# Design review: a minibinder for ribosome-binding factor A

The target was bacterial ribosome-binding factor A.

Target sequence: MKSINLQRTESLLMELIPQALSNLDDERINSLPITGVNCKNGKYDAIVYFDGSDFDKDEIKAIISLLNRANGRIKSDVLASTSWYKCPNFTFVNDTSLEKSKHIEDLFAQIKKTKSSEE

Starting binder sequence: QDKIEQLERLMRIVNDAPEELQQELDILLKRTGRRYARELERQAERQGRGGRRLRRQREQVFQILREANRQRQIRLQVIRQRRRLRRARQ

None of these binders was made or assayed; all structures and binding effects are predictions.

## 1. R34Q+R58Q

Two binder arginines became glutamines. Arg34, in helix 2, had hydrogen-bonded to the target's Ser31 and the backbone of Glu27 and Arg28, while lying against Ser31, Leu32 and Pro33. Arg58, in helix 3, had formed a salt bridge with target Glu27.

The variant ranked far lower than the start, which remained the working design. No reliable binding pose emerged. Shorter, neutral glutamine probably could not replace the arginine interactions, though either substitution could have been responsible.

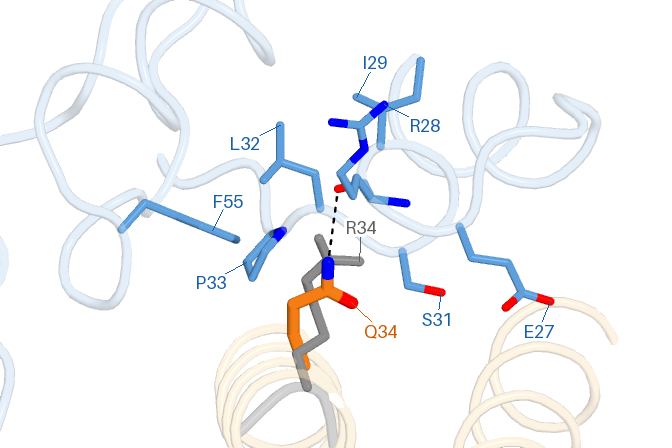
R34Q is shown with the old side chain in gray, the new one in orange, and target residues including Glu27, Arg28 and Ser31 in blue. In every panel, a dashed line is a polar contact in that particular model; some don't hold up in repeat predictions, and the text doesn't count them.

## 2. F62N

Asparagine replaced Phe62 of binder helix 3, whose ring had rested against target Glu27.

Predicted binding improved, and this became the working design. Asn62 stayed against Glu27 and added a hydrogen bond to it. Binder Arg66 gained a salt bridge to the same glutamate and Arg72 bonded to the backbone of target Met14, while hydrogen bonds to target Ser22 and Ser101 disappeared. A polar neighbor may have suited Glu27, but the benefit could also have come from these wider adjustments.

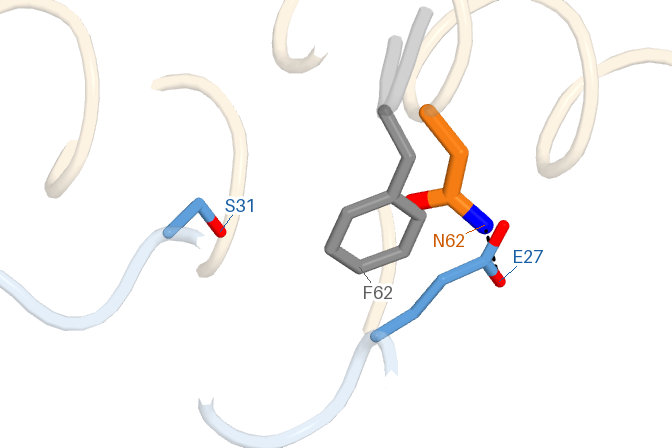
F62N is shown beside target Glu27 and Ser31.

## 3. R31I

Binder Arg31, in helix 2, became isoleucine. It had formed salt bridges with target Asp51 and Glu105 and a hydrogen bond with Ser53.

This variant outperformed the working design in silico, so R31I was carried forward with F62N. Ile31 gave up those polar interactions and settled against target Pro33 and Asp51, and binder Lys30 regained a contact with Pro33. A compact hydrophobic side chain plausibly fitted beside the proline ring better than a flexible arginine, whose salt bridges must compete with water.

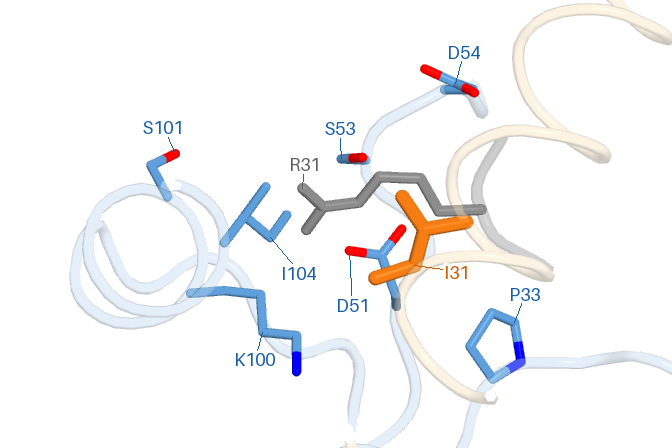
R31I is shown among target residues including Pro33, Asp51 and Ser53.

## 4. L10I+R80K

Binder Leu10, in helix 1, became isoleucine, and Arg80, in helix 3, became lysine. The leucine had only grazed target Ile111, while the arginine had hydrogen-bonded to target Gln19.

Predicted affinity decreased sharply, and neither substitution was kept. The binder could not be placed with confidence. Isoleucine favors helices less than leucine does, and lysine offers fewer hydrogen-bonding options than arginine, so either could have contributed.

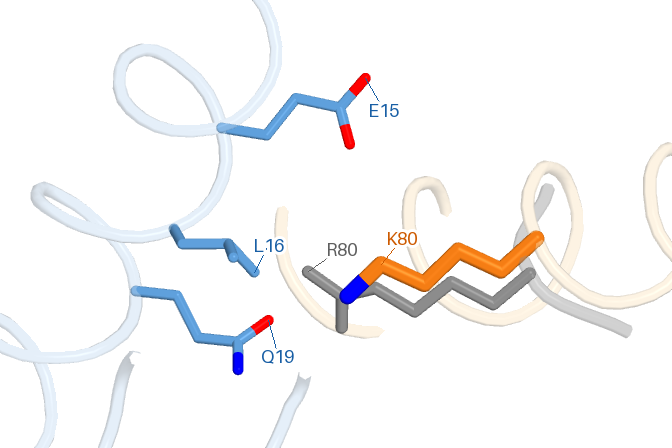
R80K is overlaid on the earlier design's pose near target Glu15, Leu16 and Gln19.

## 5. L76S

Serine took the place of Leu76 in binder helix 3, which had lain against target Glu15.

The variant was predicted to bind much worse and was dropped. Ser76 hydrogen-bonded to target Glu15 and Gln19, while binder Arg38 lost its salt bridge to target Glu59. The new bonds apparently did not make up for leucine's packing or its support of the helix.

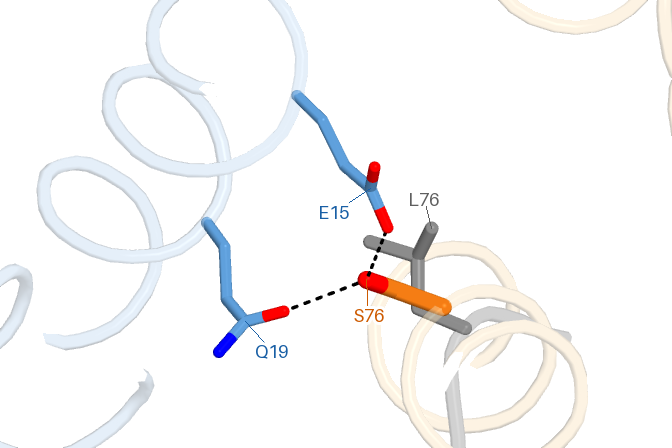
L76S is shown with target Glu15 and Gln19.

## 6. R34Q+R66Y

Glutamine at binder position 34 was paired with tyrosine at position 66 in helix 3. Arg34 had held the target loop spanning Glu27 to Pro33, and Arg66 had formed a salt bridge with Glu27.

The pair underperformed heavily in silico and was set aside. It gave no dependable pose. As in the first variant, positive charge was removed near Glu27. The shared R34Q was a natural suspect, but it had not been tried alone.

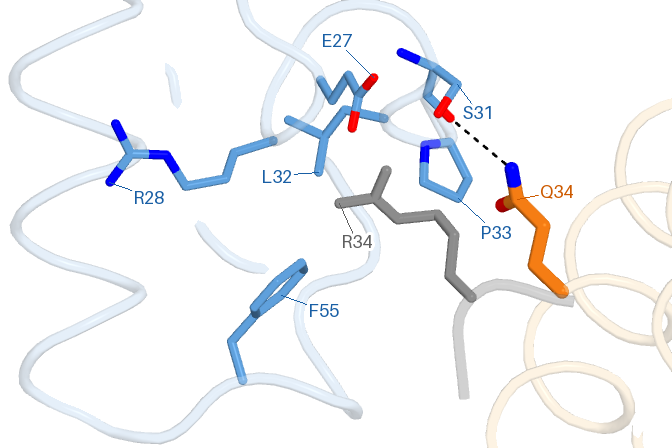
R34Q is shown with target residues including Glu27, Ser31 and Pro33.

## 7. R34E+R38K

In binder helix 2, the loop-binding Arg34 became glutamate and Arg38 became lysine. Arg38 had leaned on target Asp54 and formed a salt bridge with Glu59.

Predicted binding was greatly reduced, leaving the working design unchanged. The modelled complex was too uncertain to assign contacts. A negative charge near target Glu27 and Asp54 was probably repelled, although the lysine may have added to the loss.

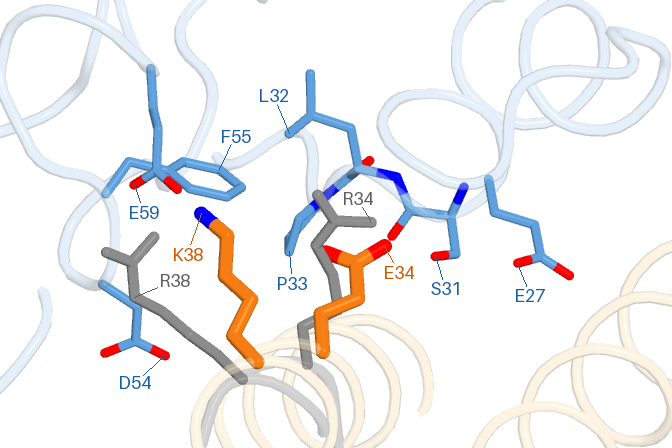
R34E+R38K is overlaid on the earlier design's pose near target residues including Glu27, Asp54 and Glu59.

## 8. L21Y+R38K

Here R38K accompanied a tyrosine at position 21, also in binder helix 2. Leu21 had brushed target Gln110, and Arg38 had engaged target Asp54 and Glu59.

The combination ranked far lower and was not retained. Tyr21 found no lasting partner, whereas Lys38 preserved the arginine's contacts. Farther away, binder Arg72 let go of target Met14 and Pro18, and binder Gln73 gained a hydrogen bond to target Asn23. Contacts at the substituted sites did not explain so large a drop.

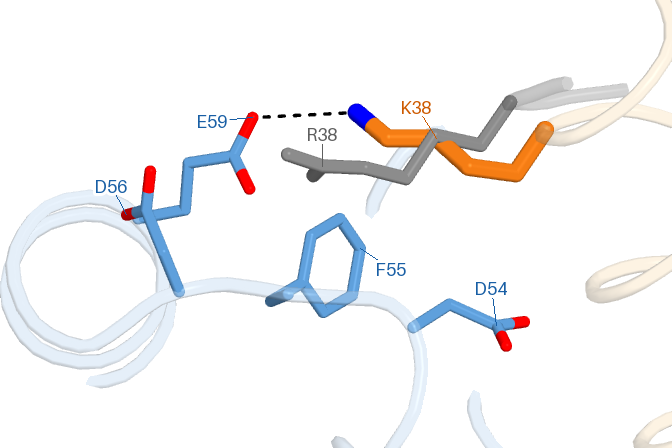
R38K is shown facing target Asp54, Phe55, Asp56 and Glu59.

## 9. R38F

Binder Arg38, the partner of target Asp54 and Glu59, was changed alone to phenylalanine.

A large decrease in predicted affinity followed, so the arginine stayed. No convincing pose was found. An uncharged ring cannot form a salt bridge and was probably a poor match for this acidic patch.

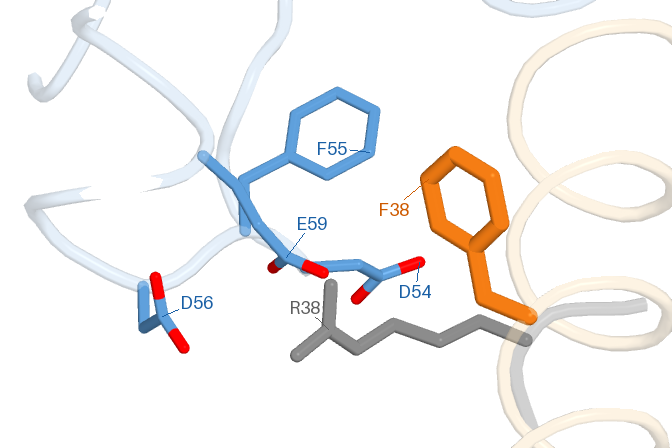
R38F is overlaid on the earlier design's pose beside target Asp54, Phe55, Asp56 and Glu59.

## 10. K30I

Isoleucine replaced Lys30 of binder helix 2, which had rested on target Pro33.

In silico, the variant underperformed by a wide margin and was discarded. Ile30 only skimmed target Ser31 and Pro33, and the binder shifted. Helix 3 picked up contacts with target Leu12, Gln19 and Ser81, but helix 2 lost those with Met14, Thr35 and the Glu27 backbone. Lysine's long, flexible chain may have reached Pro33 in a way that branched isoleucine could not.

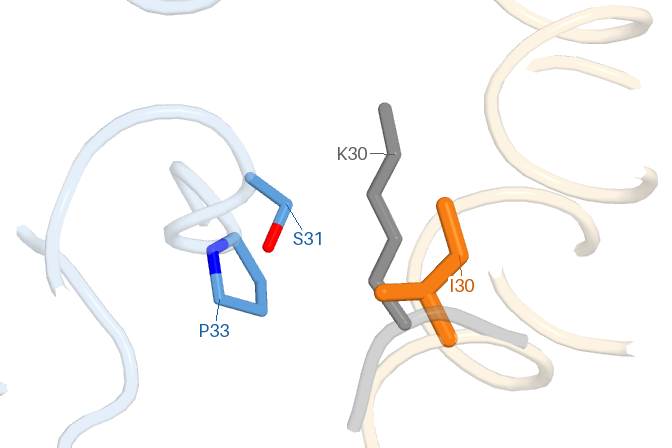
K30I is shown next to target Ser31 and Pro33.

## 11. N69R

Asn69, in binder helix 3, became arginine. It had touched target Ser22 and hydrogen-bonded to the backbone of Asn30.

The resulting binder was predicted to bind far worse, and Asn69 was retained. The variant's placement on the target was uncertain. Arginine was possibly too long for a site where a small amide could approach the backbone closely.

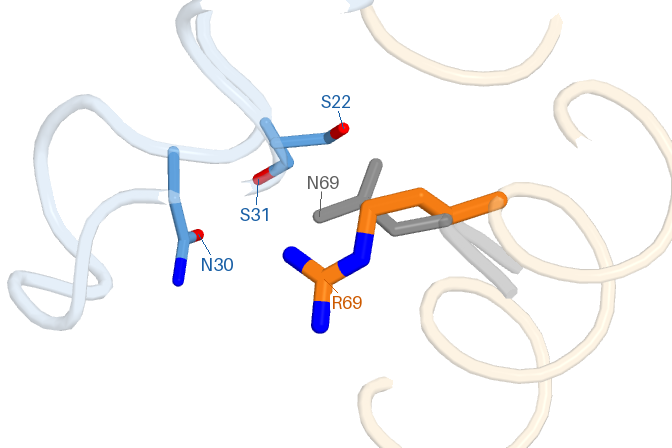
N69R is shown near target Ser22, Asn30 and Ser31.

## 12. Q23P+I31R

In binder helix 2, Gln23 became proline and Ile31 reverted to arginine. The glutamine had contacted target Met14, and the isoleucine target Pro33 and Asp51.

This variant ranked much lower and went no further. Pro23 made no persistent contact, while Arg31 formed a salt bridge with target Asp51 and a hydrogen bond with Ser101. Proline may have disturbed the helix, and arginine had already ranked below isoleucine at position 31, so both plausibly contributed.

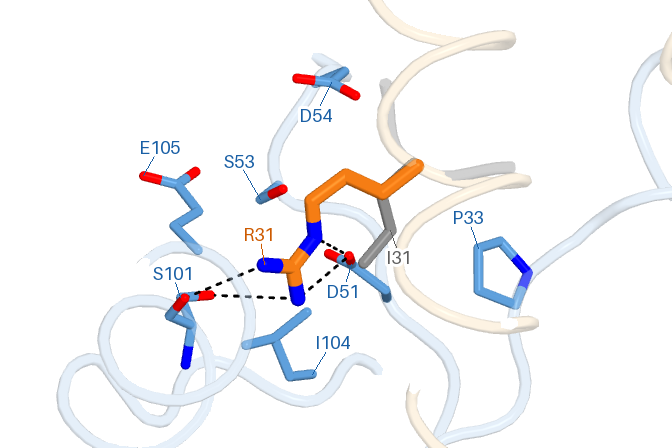
I31R is shown with target residues including Pro33, Asp51 and Ser101.

## 13. I27E

Glutamate replaced Ile27 of binder helix 2, which had sat against target Thr35.

Predicted binding was severely reduced, and the substitution was dropped. There was no trustworthy pose to inspect. Placing a carboxylate at a packing site near target Asp51 was likely unfavorable.

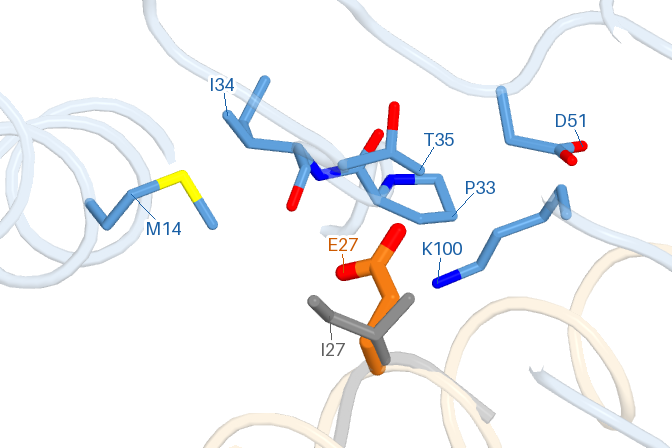
I27E is overlaid on the earlier design's pose near target residues including Pro33, Thr35 and Asp51.

## 14. R83T

Toward the end of binder helix 3, threonine replaced Arg83, a salt-bridge partner of target Glu15.

Predicted affinity decreased steeply, so Arg83 remained. The complex had no well-defined arrangement. Threonine lacks the charge and reach for that salt bridge, which may have anchored this end of the helix.

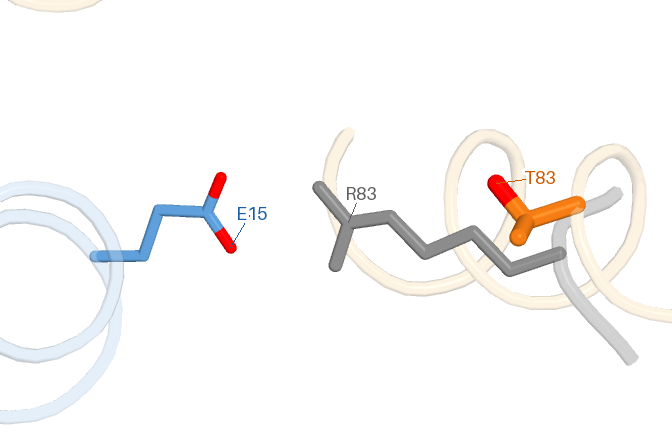
R83T is overlaid on the earlier design's pose opposite target Glu15.

## 15. I27F

Binder Ile27, the contact for target Thr35, was this time changed to phenylalanine.

The variant ranked far lower than the working design, which stood. It could not be positioned reliably. Together with I27E, this suggested that the site needed moderate size as well as hydrophobicity.

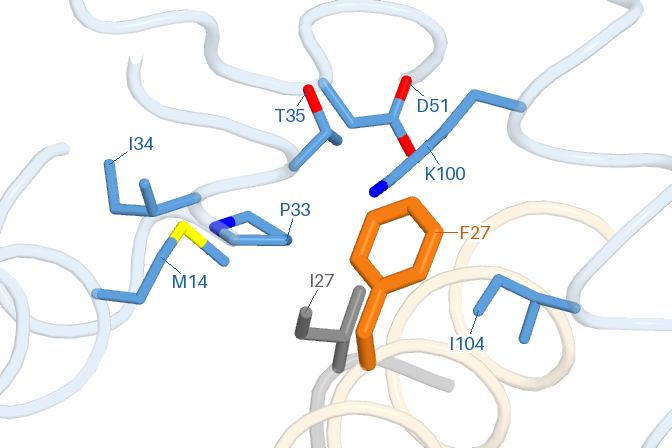
I27F is shown among target residues including Met14, Pro33, Thr35 and Ile104.

## 16. L10F+N62F

Phenylalanine was introduced at binder position 10 and restored at position 62. Leu10 had made only glancing contact with target Ile111, and Asn62 had hydrogen-bonded to target Glu27.

The variant was predicted to bind better and became the working design. Phe10 nestled against Leu107, Phe108 and Ile111 on a target helix, and Phe62 lay against Glu27 again. Binder Arg58 took over the Glu27 salt bridge from Arg66, and Arg38 gained one with target Asp56. Fuller hydrophobic packing by Phe10 seemed the likelier cause, since asparagine had earlier outranked phenylalanine at position 62, but neither substitution was isolated in this background.

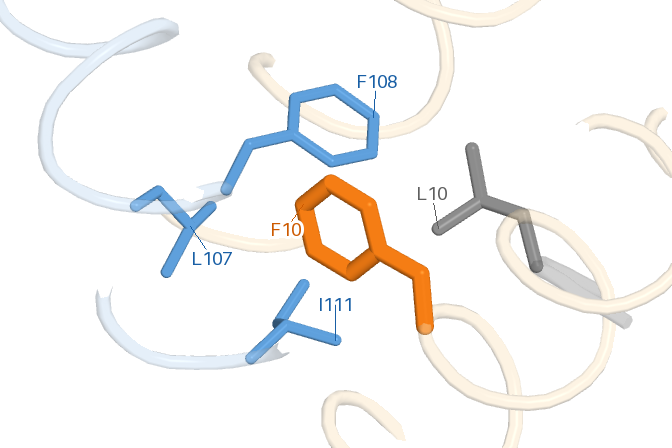
L10F is shown against target Leu107, Phe108 and Ile111.

## The best design and what the predictions favored

The best design carried L10F+R31I, with position 62 back at its original phenylalanine. It ranked far higher than the start, and its interface was predicted with confidence.

Final binder sequence: QDKIEQLERFMRIVNDAPEELQQELDILLKITGRRYARELERQAERQGRGGRRLRRQREQVFQILREANRQRQIRLQVIRQRRRLRRARQ

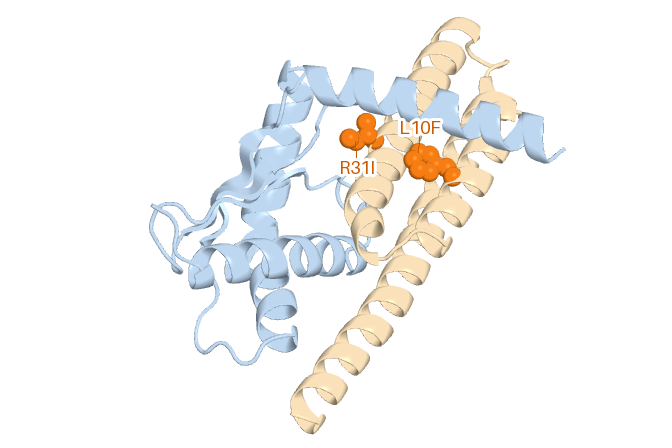
The whole final complex is shown with the target in pale blue, the binder in pale orange, and the L10F and R31I side chains as orange spheres.

The predictions favored hydrophobic binder residues sized to their sites: isoleucine at 31 beside target Pro33, isoleucine at 27 against Thr35, leucine at 76 against Glu15 and, probably, phenylalanine at 10 on the Leu107, Phe108 and Ile111 patch. They also favored long, positive side chains facing the target's acidic groups, with binder Arg38 at Asp54, Asp56 and Glu59, and binder Arg83 at Glu15. The target loop from Glu27 to Pro33 was best served by keeping binder Lys30, Asn69 and Arg34, although the evidence for Arg34 came only from paired substitutions. Position 62 accommodated either asparagine or phenylalanine.

The predictions disfavored removing those arginines, putting an acidic or aromatic residue at 27, isoleucine at 30 or arginine at 69, and trading the packing of Leu76 for serine's hydrogen bonds. Proline within helix 2 was also suspect. Additional polar contacts did not by themselves improve predicted binding.